The nanobody in this series covers a mixed surface on Protein yippee-like. Strands supply a patch of aromatic and other nonpolar side chains, while the surrounding loops and helices add charged and polar groups.

Target sequence: MGLSYNIYLNSSKIYGCKNCKTHLSNHDDIISRNFRGQHGKAYLFDNVVNVTESEPNERNMTTGRHIVRDIHCRQCKETVGWKYDKAYEASEKYKEGKFILEGELLCTVS

Starting nanobody: EVQLVESGGGLVQPGGSLRLSCAASGFTFSDYYMSWVRQAPGKGLEWVADISAGSSFFLYVDSVKGRFTISRDNAKKSLYLQMNSLRAEDTAVYYCARDDGDFPDDPGSFHRGQGTLVTVSS

Modelled complex:
């Protein structure tokens, strides 16, 4: 088992875990703000750091079937969103490999 | 019934400032993500800013970054937008919006008020 360490983002607008402020992503990685999660508004990100991924899980969503993995802050283990592994509908394939972070689980890091 | 009432709009010169307010009623304000959206004359709705229920997270459209500040006071059930360094292109009707989050990955809807007009003109 190797050592884990946090990646520190270097950007003018950084978003972190609400609980511990560990850096998760930045403004430039936002792909879409037209998403919803269990805790309200959610955002699709191109890249997310400092998370661990759960086992894949199938979900039936209004946009069709997807395979997703919950993602957790690596430092404090709080759930912060999910990652799309697979989208079965062709129109939804742009999500594959991308991440959802839920706005209520984030903080803006100055 | 959900009600959102915007106020604080008006006529202001370029470079000036305005503070918009939104009074909320008919729901538990402190549980909801809130937004400001605007509609310029002859244009569609443009998202301006988001704020999380506890104010830990906020996000702005690039065109207003550094000039506008979203805030909320959950005890007063109020949402605010401080607008500084106003430009002619900020002229629009501004709406307070409650984002109706659905679980998960669902298309959302939102409630908004009647809006408050901001006109930036010399």
């Amino acid at each position: 088992m190797g050592l884990s360490y946090n990646i520190y983002l270097n950007s003018s607008k950084i978003y972190g875990c609400k609980n511990c402020k560990t850096h998760l992503s930045n403004h430039d990685d936002i792909i879409s703000r037209n998403f919803r999660g269990q805790h309200g508004k959610a955002y699709l990100f191109d890249n997310v750091v400092n998370v661990t991924e759960s086992e894949p899980n199938e979900r039936n969503m209004t946009t069709g079937r997807h395979i997703v993995r919950d993602i957790h802050c690596r430092q404090c283990k709080e759930t912060v969103g999910w990652k799309y592994d697979k989208a079965y509908e062709a129109s939804e394939k742009y999500k594959e490999g991308k991440f959802i972070l839920e706005g209520e689980l984030l903080c803006t890091v100055s | 019934e959900v009600q959102l009432v915007e106020s604080g709009g008006g006529l202001v010169q370029p470079g000036g400032s305005l503070r918009l307010s939104c009074a909320a009623s008919g729901f538990t304000f402190s549980d909801y993500y809130m937004s400001w959206v605007r509609q310029a004359p002859g244009k569609g709705l443009e998202w301006v800013a988001d704020i999380s229920a506890g104010s830990s997270f906020f996000l702005y459209v690039d065109s207003v970054k550094g000039r506008f500040t979203i805030s909320r006071d959950n005890a007063k059930k109020s949402l605010y937008l401080q607008m500084n360094s106003l430009r002619a292109e900020d002229t629009a009707v501004y709406y307070c919006a409650r984002d109706d989050g659905d679980f998960p990955d669902d298309p959302g809807s939102f409630h908004r008020g009647q809006g408050t007009l901001v006109t930036v003109s010399s």

Every structure and binding effect described here is computed, not measured. Residues are numbered sequentially along each chain, without an antibody numbering scheme. Each variant is built on the current lead, the best design so far, and compared with it.

## Variant 1: Asp50Gln

In the binder's CDR2, Asp50 forms a salt bridge with target Arg33 and a hydrogen bond with target Tyr43. Predicted binding by Asp50Gln trails far behind the start. No reliable binding geometry emerges, possibly because the longer, neutral glutamine cannot replace the charge pairing.

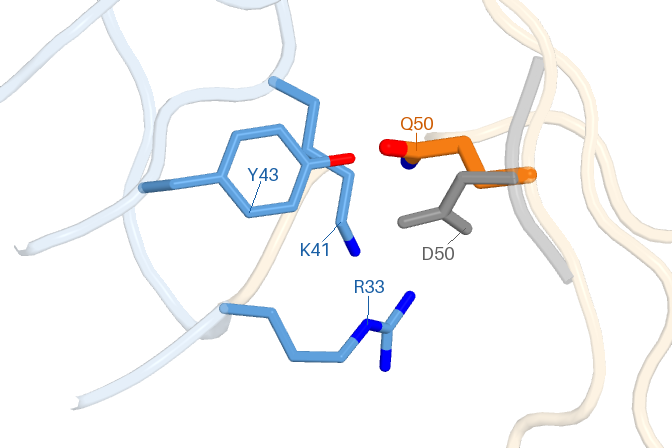
Asp50Gln laid onto the earlier pose, with the old side chain gray, the new one orange and target Arg33, Lys41 and Tyr43 blue. Only one of the repeated predictions is pictured each time, with dashes for its possible hydrogen bonds; a bond that most other predictions lack is treated as absent in the text.

## Variant 2: Ala53Ser

Ala53, also in CDR2, hydrogen-bonds through its backbone to Glu104 in a target helix. The predicted effect of Ala53Ser on binding is positive, making it the current lead. Serine keeps the backbone bond and adds one from its hydroxyl to the same glutamate, a likely source of the gain.

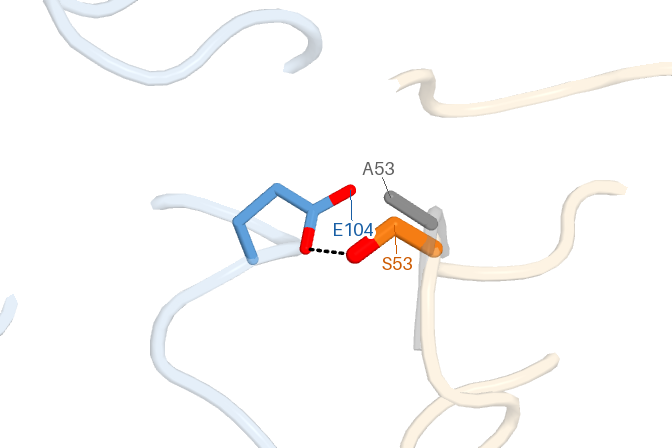
Ala53Ser beside target Glu104.

## Variant 3: Phe57Asp and Leu59Ile

In CDR2, Phe57 rests on the target's nonpolar patch of Tyr15, Tyr43, Gly103, Leu106 and Cys107, while Leu59 touches target Tyr43. The computed verdict on this pair is a severely impaired binder, with no dependable placement. Burying a charge in that patch is probably costly, though isoleucine may contribute too.

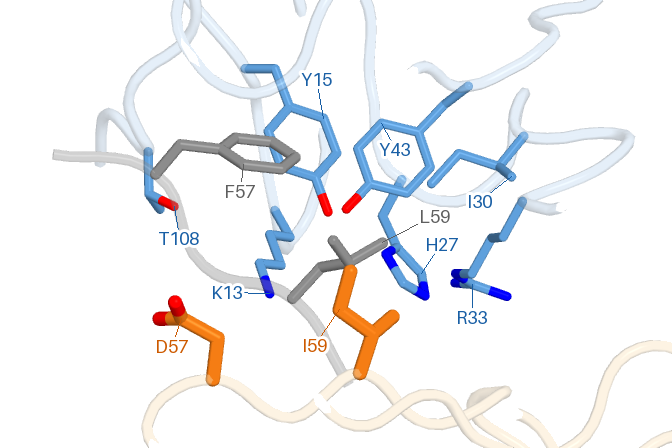
Phe57Asp and Leu59Ile, with target residues including Tyr15, His27 and Tyr43.

## Variant 4: Phe58Ile and Asp105Glu

Binder Phe58 lies against target Thr108 and bonds to it through the backbone. Asp105, in CDR3, contacts target Phe35 and Met61, hydrogen-bonds to Arg36, Thr62, Thr63 and Tyr84, and pairs with Lys95. Together the substitutions are predicted to lower affinity. Ile58 only grazes target Thr108, and Glu105 only grazes target Met61 and Thr62, suggesting that conserving charge or greasiness does not conserve fit.

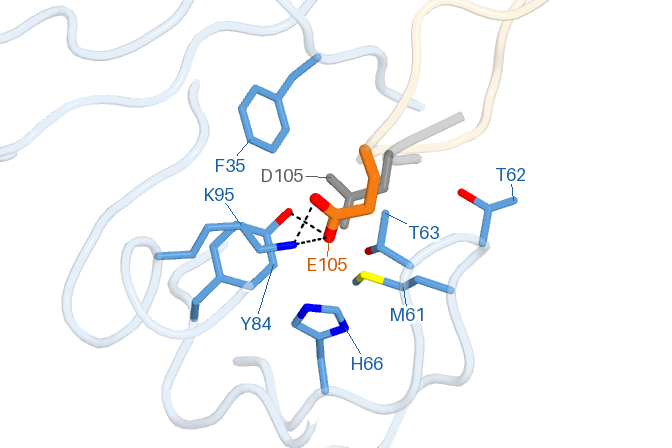
Asp105Glu, with target residues including Met61, Thr63, Tyr84 and Lys95.

## Variant 5: Ser53His

Binder Ser53 holds target Glu104 through both backbone and side chain. Modelled binding by Ser53His falls short of the current lead. Histidine keeps both kinds of hydrogen bond and also leans on the glutamate, so the contacts do not explain the loss.

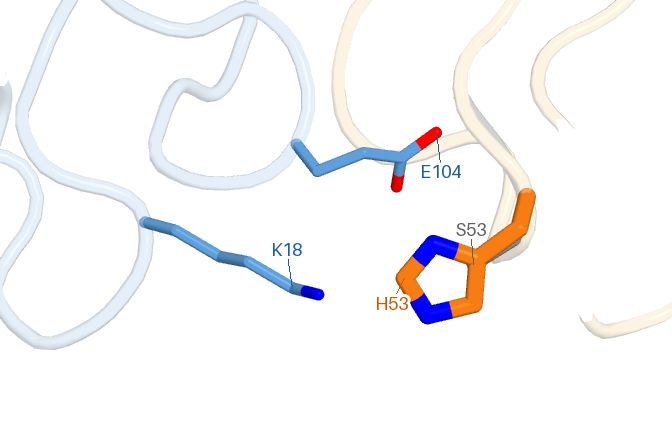
Ser53His with target Lys18 and Glu104.

## Variant 6: Phe57Val and Phe58Leu

These substitutions remove the binder's rings from the nonpolar patch and from target Thr108. Their expected effect on binding is strongly negative, and the complex becomes uncertain. Both replacements are hydrophobic, but valine may be too short to span the patch, or position 58 may need its ring.

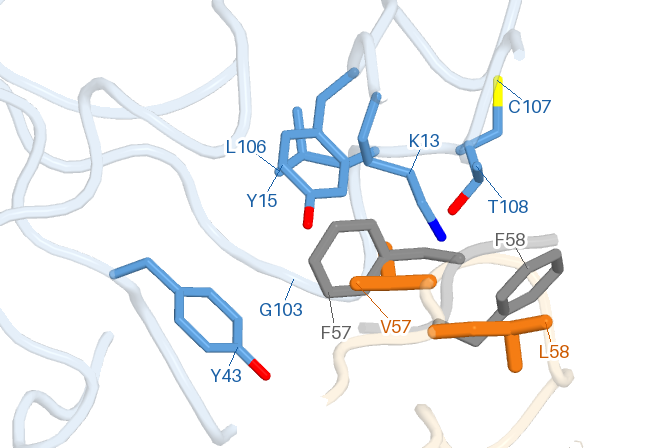
Phe57Val and Phe58Leu, with target residues including Tyr15, Leu106 and Thr108.

## Variant 7: Leu59Val and Asp99Arg

Binder Leu59 touches target Tyr43, while Asp99 in CDR3 pairs with target Arg36 and bonds to the backbone of target Lys41. The prediction for this variant is a much poorer binder without a convincing docked position. Arginine facing arginine could be repulsive, although the shortening at 59 may also matter.

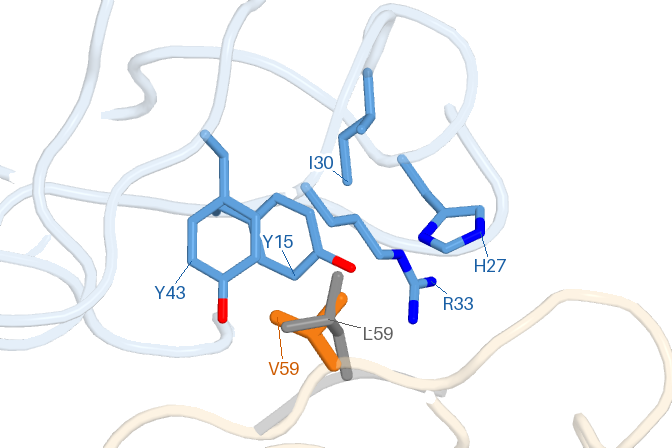
Leu59Val laid onto the earlier pose, with target residues including Tyr15, His27 and Tyr43.

## Variant 8: Tyr33Asp and Asp99Phe

Tyr33, in CDR1, sits against target Lys41, Tyr43, Gly103 and Glu104 and hydrogen-bonds to that tyrosine. Binder Asp99 supplies the salt bridge to target Arg36. This variant is modelled as sharply affinity-lowering, with no trustworthy arrangement of the chains. Losing the bridge, adding a charge at 33, or both could be responsible.

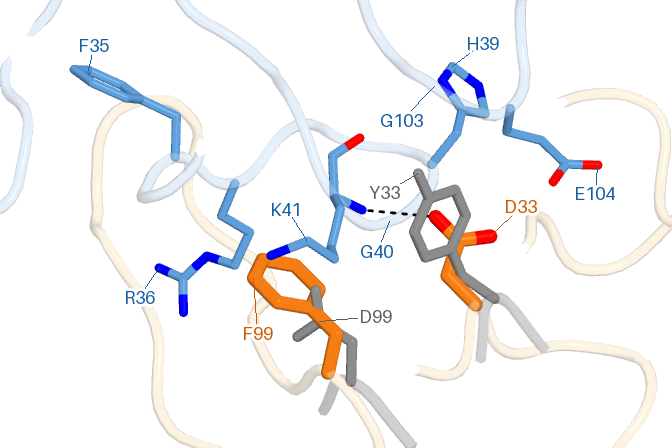
Tyr33Asp and Asp99Phe, with target residues including Arg36, Lys41 and Glu104.

## Variant 9: Ser53Arg and Ser56Thr

Binder Ser53 bonds to target Glu104. Nearby, Ser56 follows a target strand, touching Cys107 and bonding to the backbones of Leu106 and Thr108. Predicted binding by the double variant falls far below the current lead.

Thr56 keeps serine's contacts, and Arg53 gains a salt bridge to target Glu104 and a bond to the target's His39 backbone. However, binder Tyr33 loses target Tyr43 and binder Phe57 loses target Cys107, which may signal a disturbed fit.

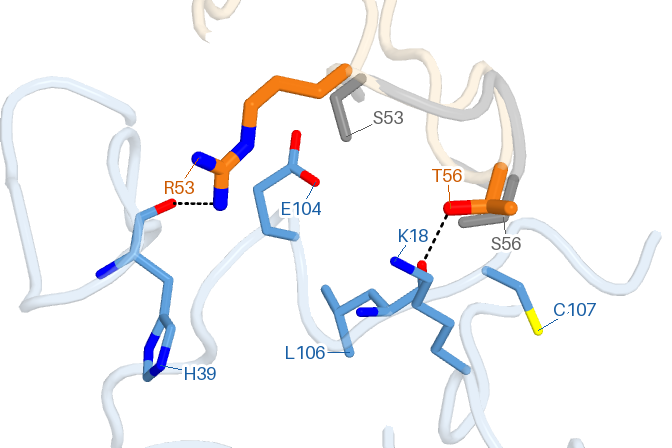
Ser53Arg and Ser56Thr, with target residues including His39, Glu104 and Cys107.

## Variant 10: Ser53Arg and Pro104Gly

Arginine again replaces the serine facing target Glu104, while glycine replaces the CDR3 proline resting on target Trp82. The computed effect on binding is about neutral, and the current lead stays.

Arg53 pairs with target Glu104, and Gly104 makes a backbone bond with target Arg36. Binder Tyr33 again loses target Tyr43, so that loss alone seems insufficient to explain variant 9. Threonine may have hurt there, or glycine may compensate here.

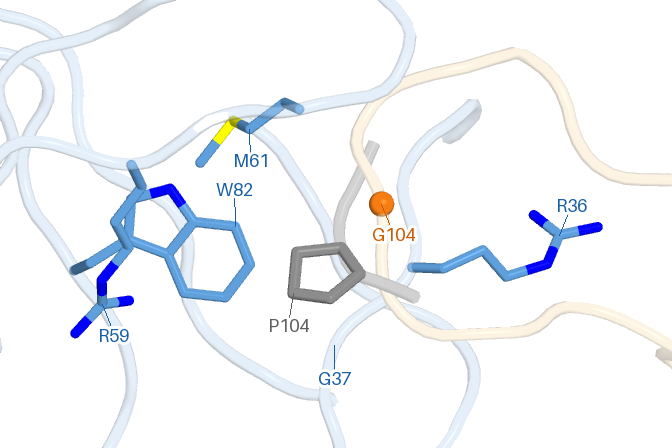
Pro104Gly, with target residues including Arg36, Met61 and Trp82.

## Variant 11: Gly54Asp and Phe57Leu

In CDR2, Gly54 has no consistent target contact, while Phe57 covers the nonpolar patch. The modelled verdict is an improved binder, and both substitutions carry forward.

Asp54 forms a salt bridge with target Lys18, despite lying near the like-charged target Glu104. Leu57 retains the patch except for Tyr43. The new charge pair plausibly helps, but its contribution is not isolated.

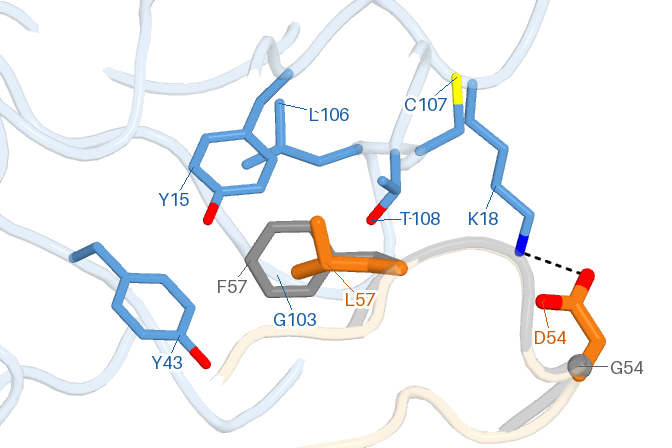
Gly54Asp and Phe57Leu, with target residues including Tyr15, Lys18 and Leu106.

## Variant 12: Asp99Gln and Phe103Ala

In CDR3, Asp99 pairs with target Arg36, and Phe103 merely brushes target Arg36 and Gly37. Replacing both is predicted to lower affinity greatly, leaving the binding mode unresolved. The lost salt bridge is the likelier cause, though phenylalanine could also support the loop's shape.

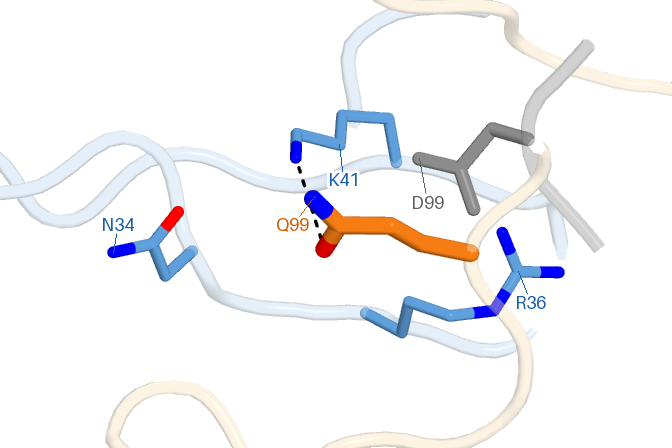
Asp99Gln with target Asn34, Arg36 and Lys41.

## Variant 13: Ser56Tyr and Leu57Phe

Binder Ser56 now touches target Lys18 and Cys107 and shares a backbone bond with Thr108, while binder Leu57 occupies the patch. Expected binding by this variant resembles that of the current lead, so neither substitution is kept. Tyr56 preserves serine's contacts and Phe57 regains target Tyr43, but the added bulk apparently brings no net benefit.

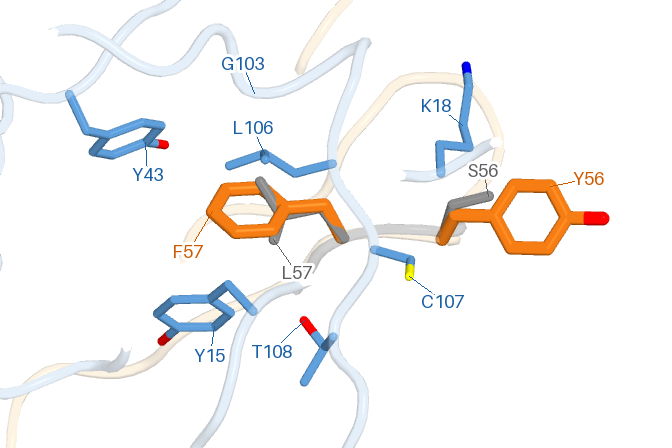
Ser56Tyr and Leu57Phe, with target residues including Lys18, Tyr43 and Cys107.

## Variant 14: Asp54Gln and Asp105Gln

Binder Asp54 pairs with target Lys18, whereas Asp105 has no stable contact in the model of this lead. The predicted effect of neutralizing both is strongly negative. Neither glutamine holds on to the target. The lost Lys18 bridge offers one explanation, but Asp105 is well connected in earlier models and may matter too.

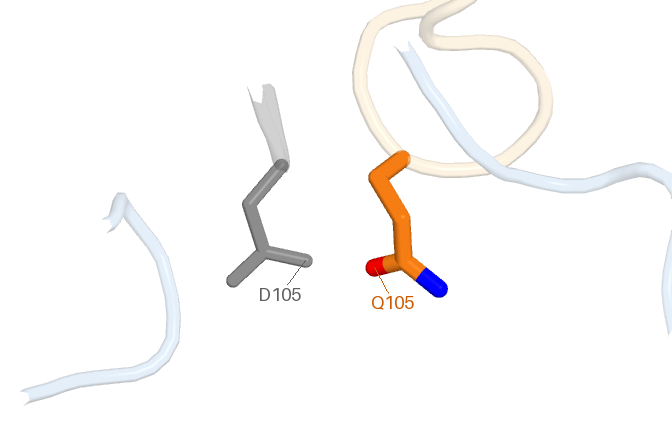
Asp105Gln with the old binder laid onto the new pose and no target residue close enough to draw.

## Variant 15: Leu59Tyr

Binder Leu59 nestles among target Tyr15, His27 and Tyr43. The computed verdict on Leu59Tyr is a greatly weakened binder that cannot be placed reliably. The space probably suits leucine better than a longer, rigid ring with a polar tip.

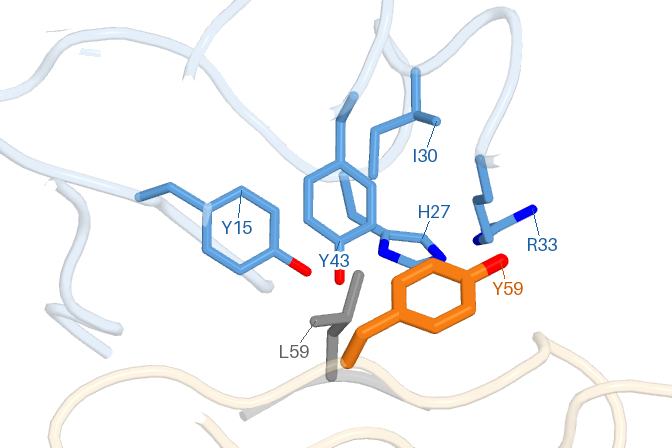
Leu59Tyr laid onto the earlier pose, with target residues including Tyr15, His27 and Tyr43.

## Variant 16: Leu57Asn

Binder Leu57 contacts target Tyr15, Gly103, Leu106 and Cys107. Leu57Asn is predicted to cut affinity steeply and yields no well-defined complex. Asparagine is close to leucine in size, so its polarity is the likely problem on this greasy surface.

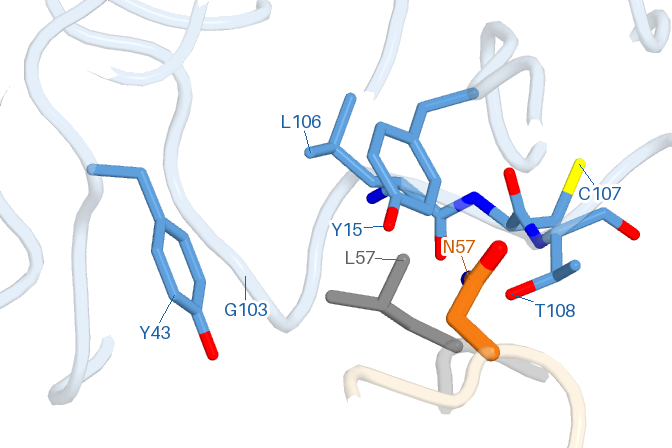
Leu57Asn laid onto the earlier pose, with target residues including Tyr15, Leu106 and Cys107.

## Variant 17: Tyr33Ser and Asp102Lys

Binder Tyr33 lies against target Lys41, Tyr43, Gly103 and Glu104, with a hydrogen bond to Tyr43. Asp102, in CDR3, has no lasting target contact. Predicted binding by this variant surpasses that of the current lead, and both substitutions are kept.

Ser33 only skims target Lys41 and Glu104, and Lys102 hardly reaches target Arg36, while binder Asp50 now presses against target Lys41. Removing the ring may make room for that pairing, but the contacts do not clearly explain the gain or assign it to either substitution.

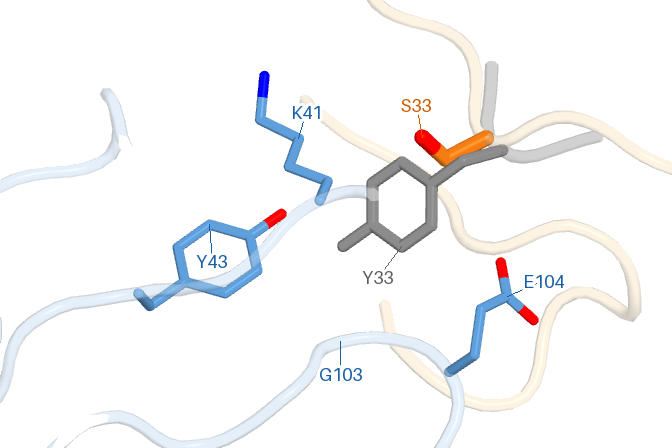
Tyr33Ser with target Lys41, Tyr43, Gly103 and Glu104.

## What the predictions favor

The best design overall carries Tyr33Ser, Ala53Ser, Gly54Asp, Phe57Leu and Asp102Lys. It is predicted to bind far better than the start, and its interface is modelled with confidence.

Final sequence: EVQLVESGGGLVQPGGSLRLSCAASGFTFSDYSMSWVRQAPGKGLEWVADISSDSSLFLYVDSVKGRFTISRDNAKKSLYLQMNSLRAEDTAVYYCARDDGKFPDDPGSFHRGQGTLVTVSS

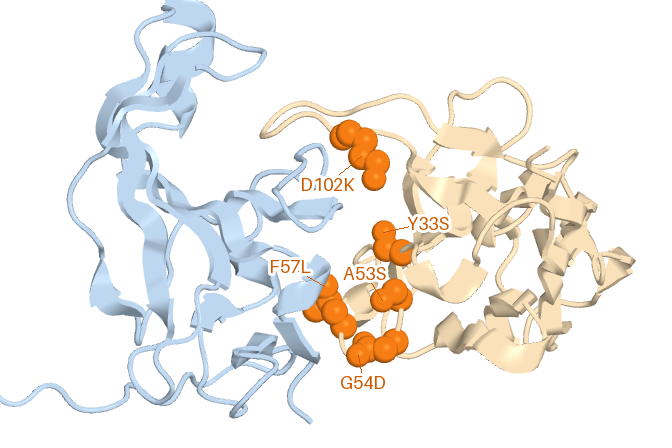
The whole final complex, with the target pale blue, the binder pale orange and side chains that differ from the start as orange spheres.

The predictions favor a hydrophobic center in the binder's CDR2: leucine or phenylalanine at 57 on the nonpolar patch, Phe58 along target Thr108, and Leu59 against target Tyr15 and Tyr43. Beside it, serine at 53 suits target Glu104. Binder position 56 keeps its backbone bond with different side chains, and position 33 need not be aromatic, at least alongside Lys102.

Around that center, the favored design sets aspartates against the target's positive charges: binder Asp50 with Lys41 (Arg33 at the start), Asp54 with Lys18, Asp99 with Arg36 and Asp105 with Lys95. Only Asp50 is tested alone, so the case for the others rests on contacts and paired substitutions. The predictions argue against replacing these aspartates, putting a polar residue at 57, or introducing histidine at 53 or tyrosine at 59.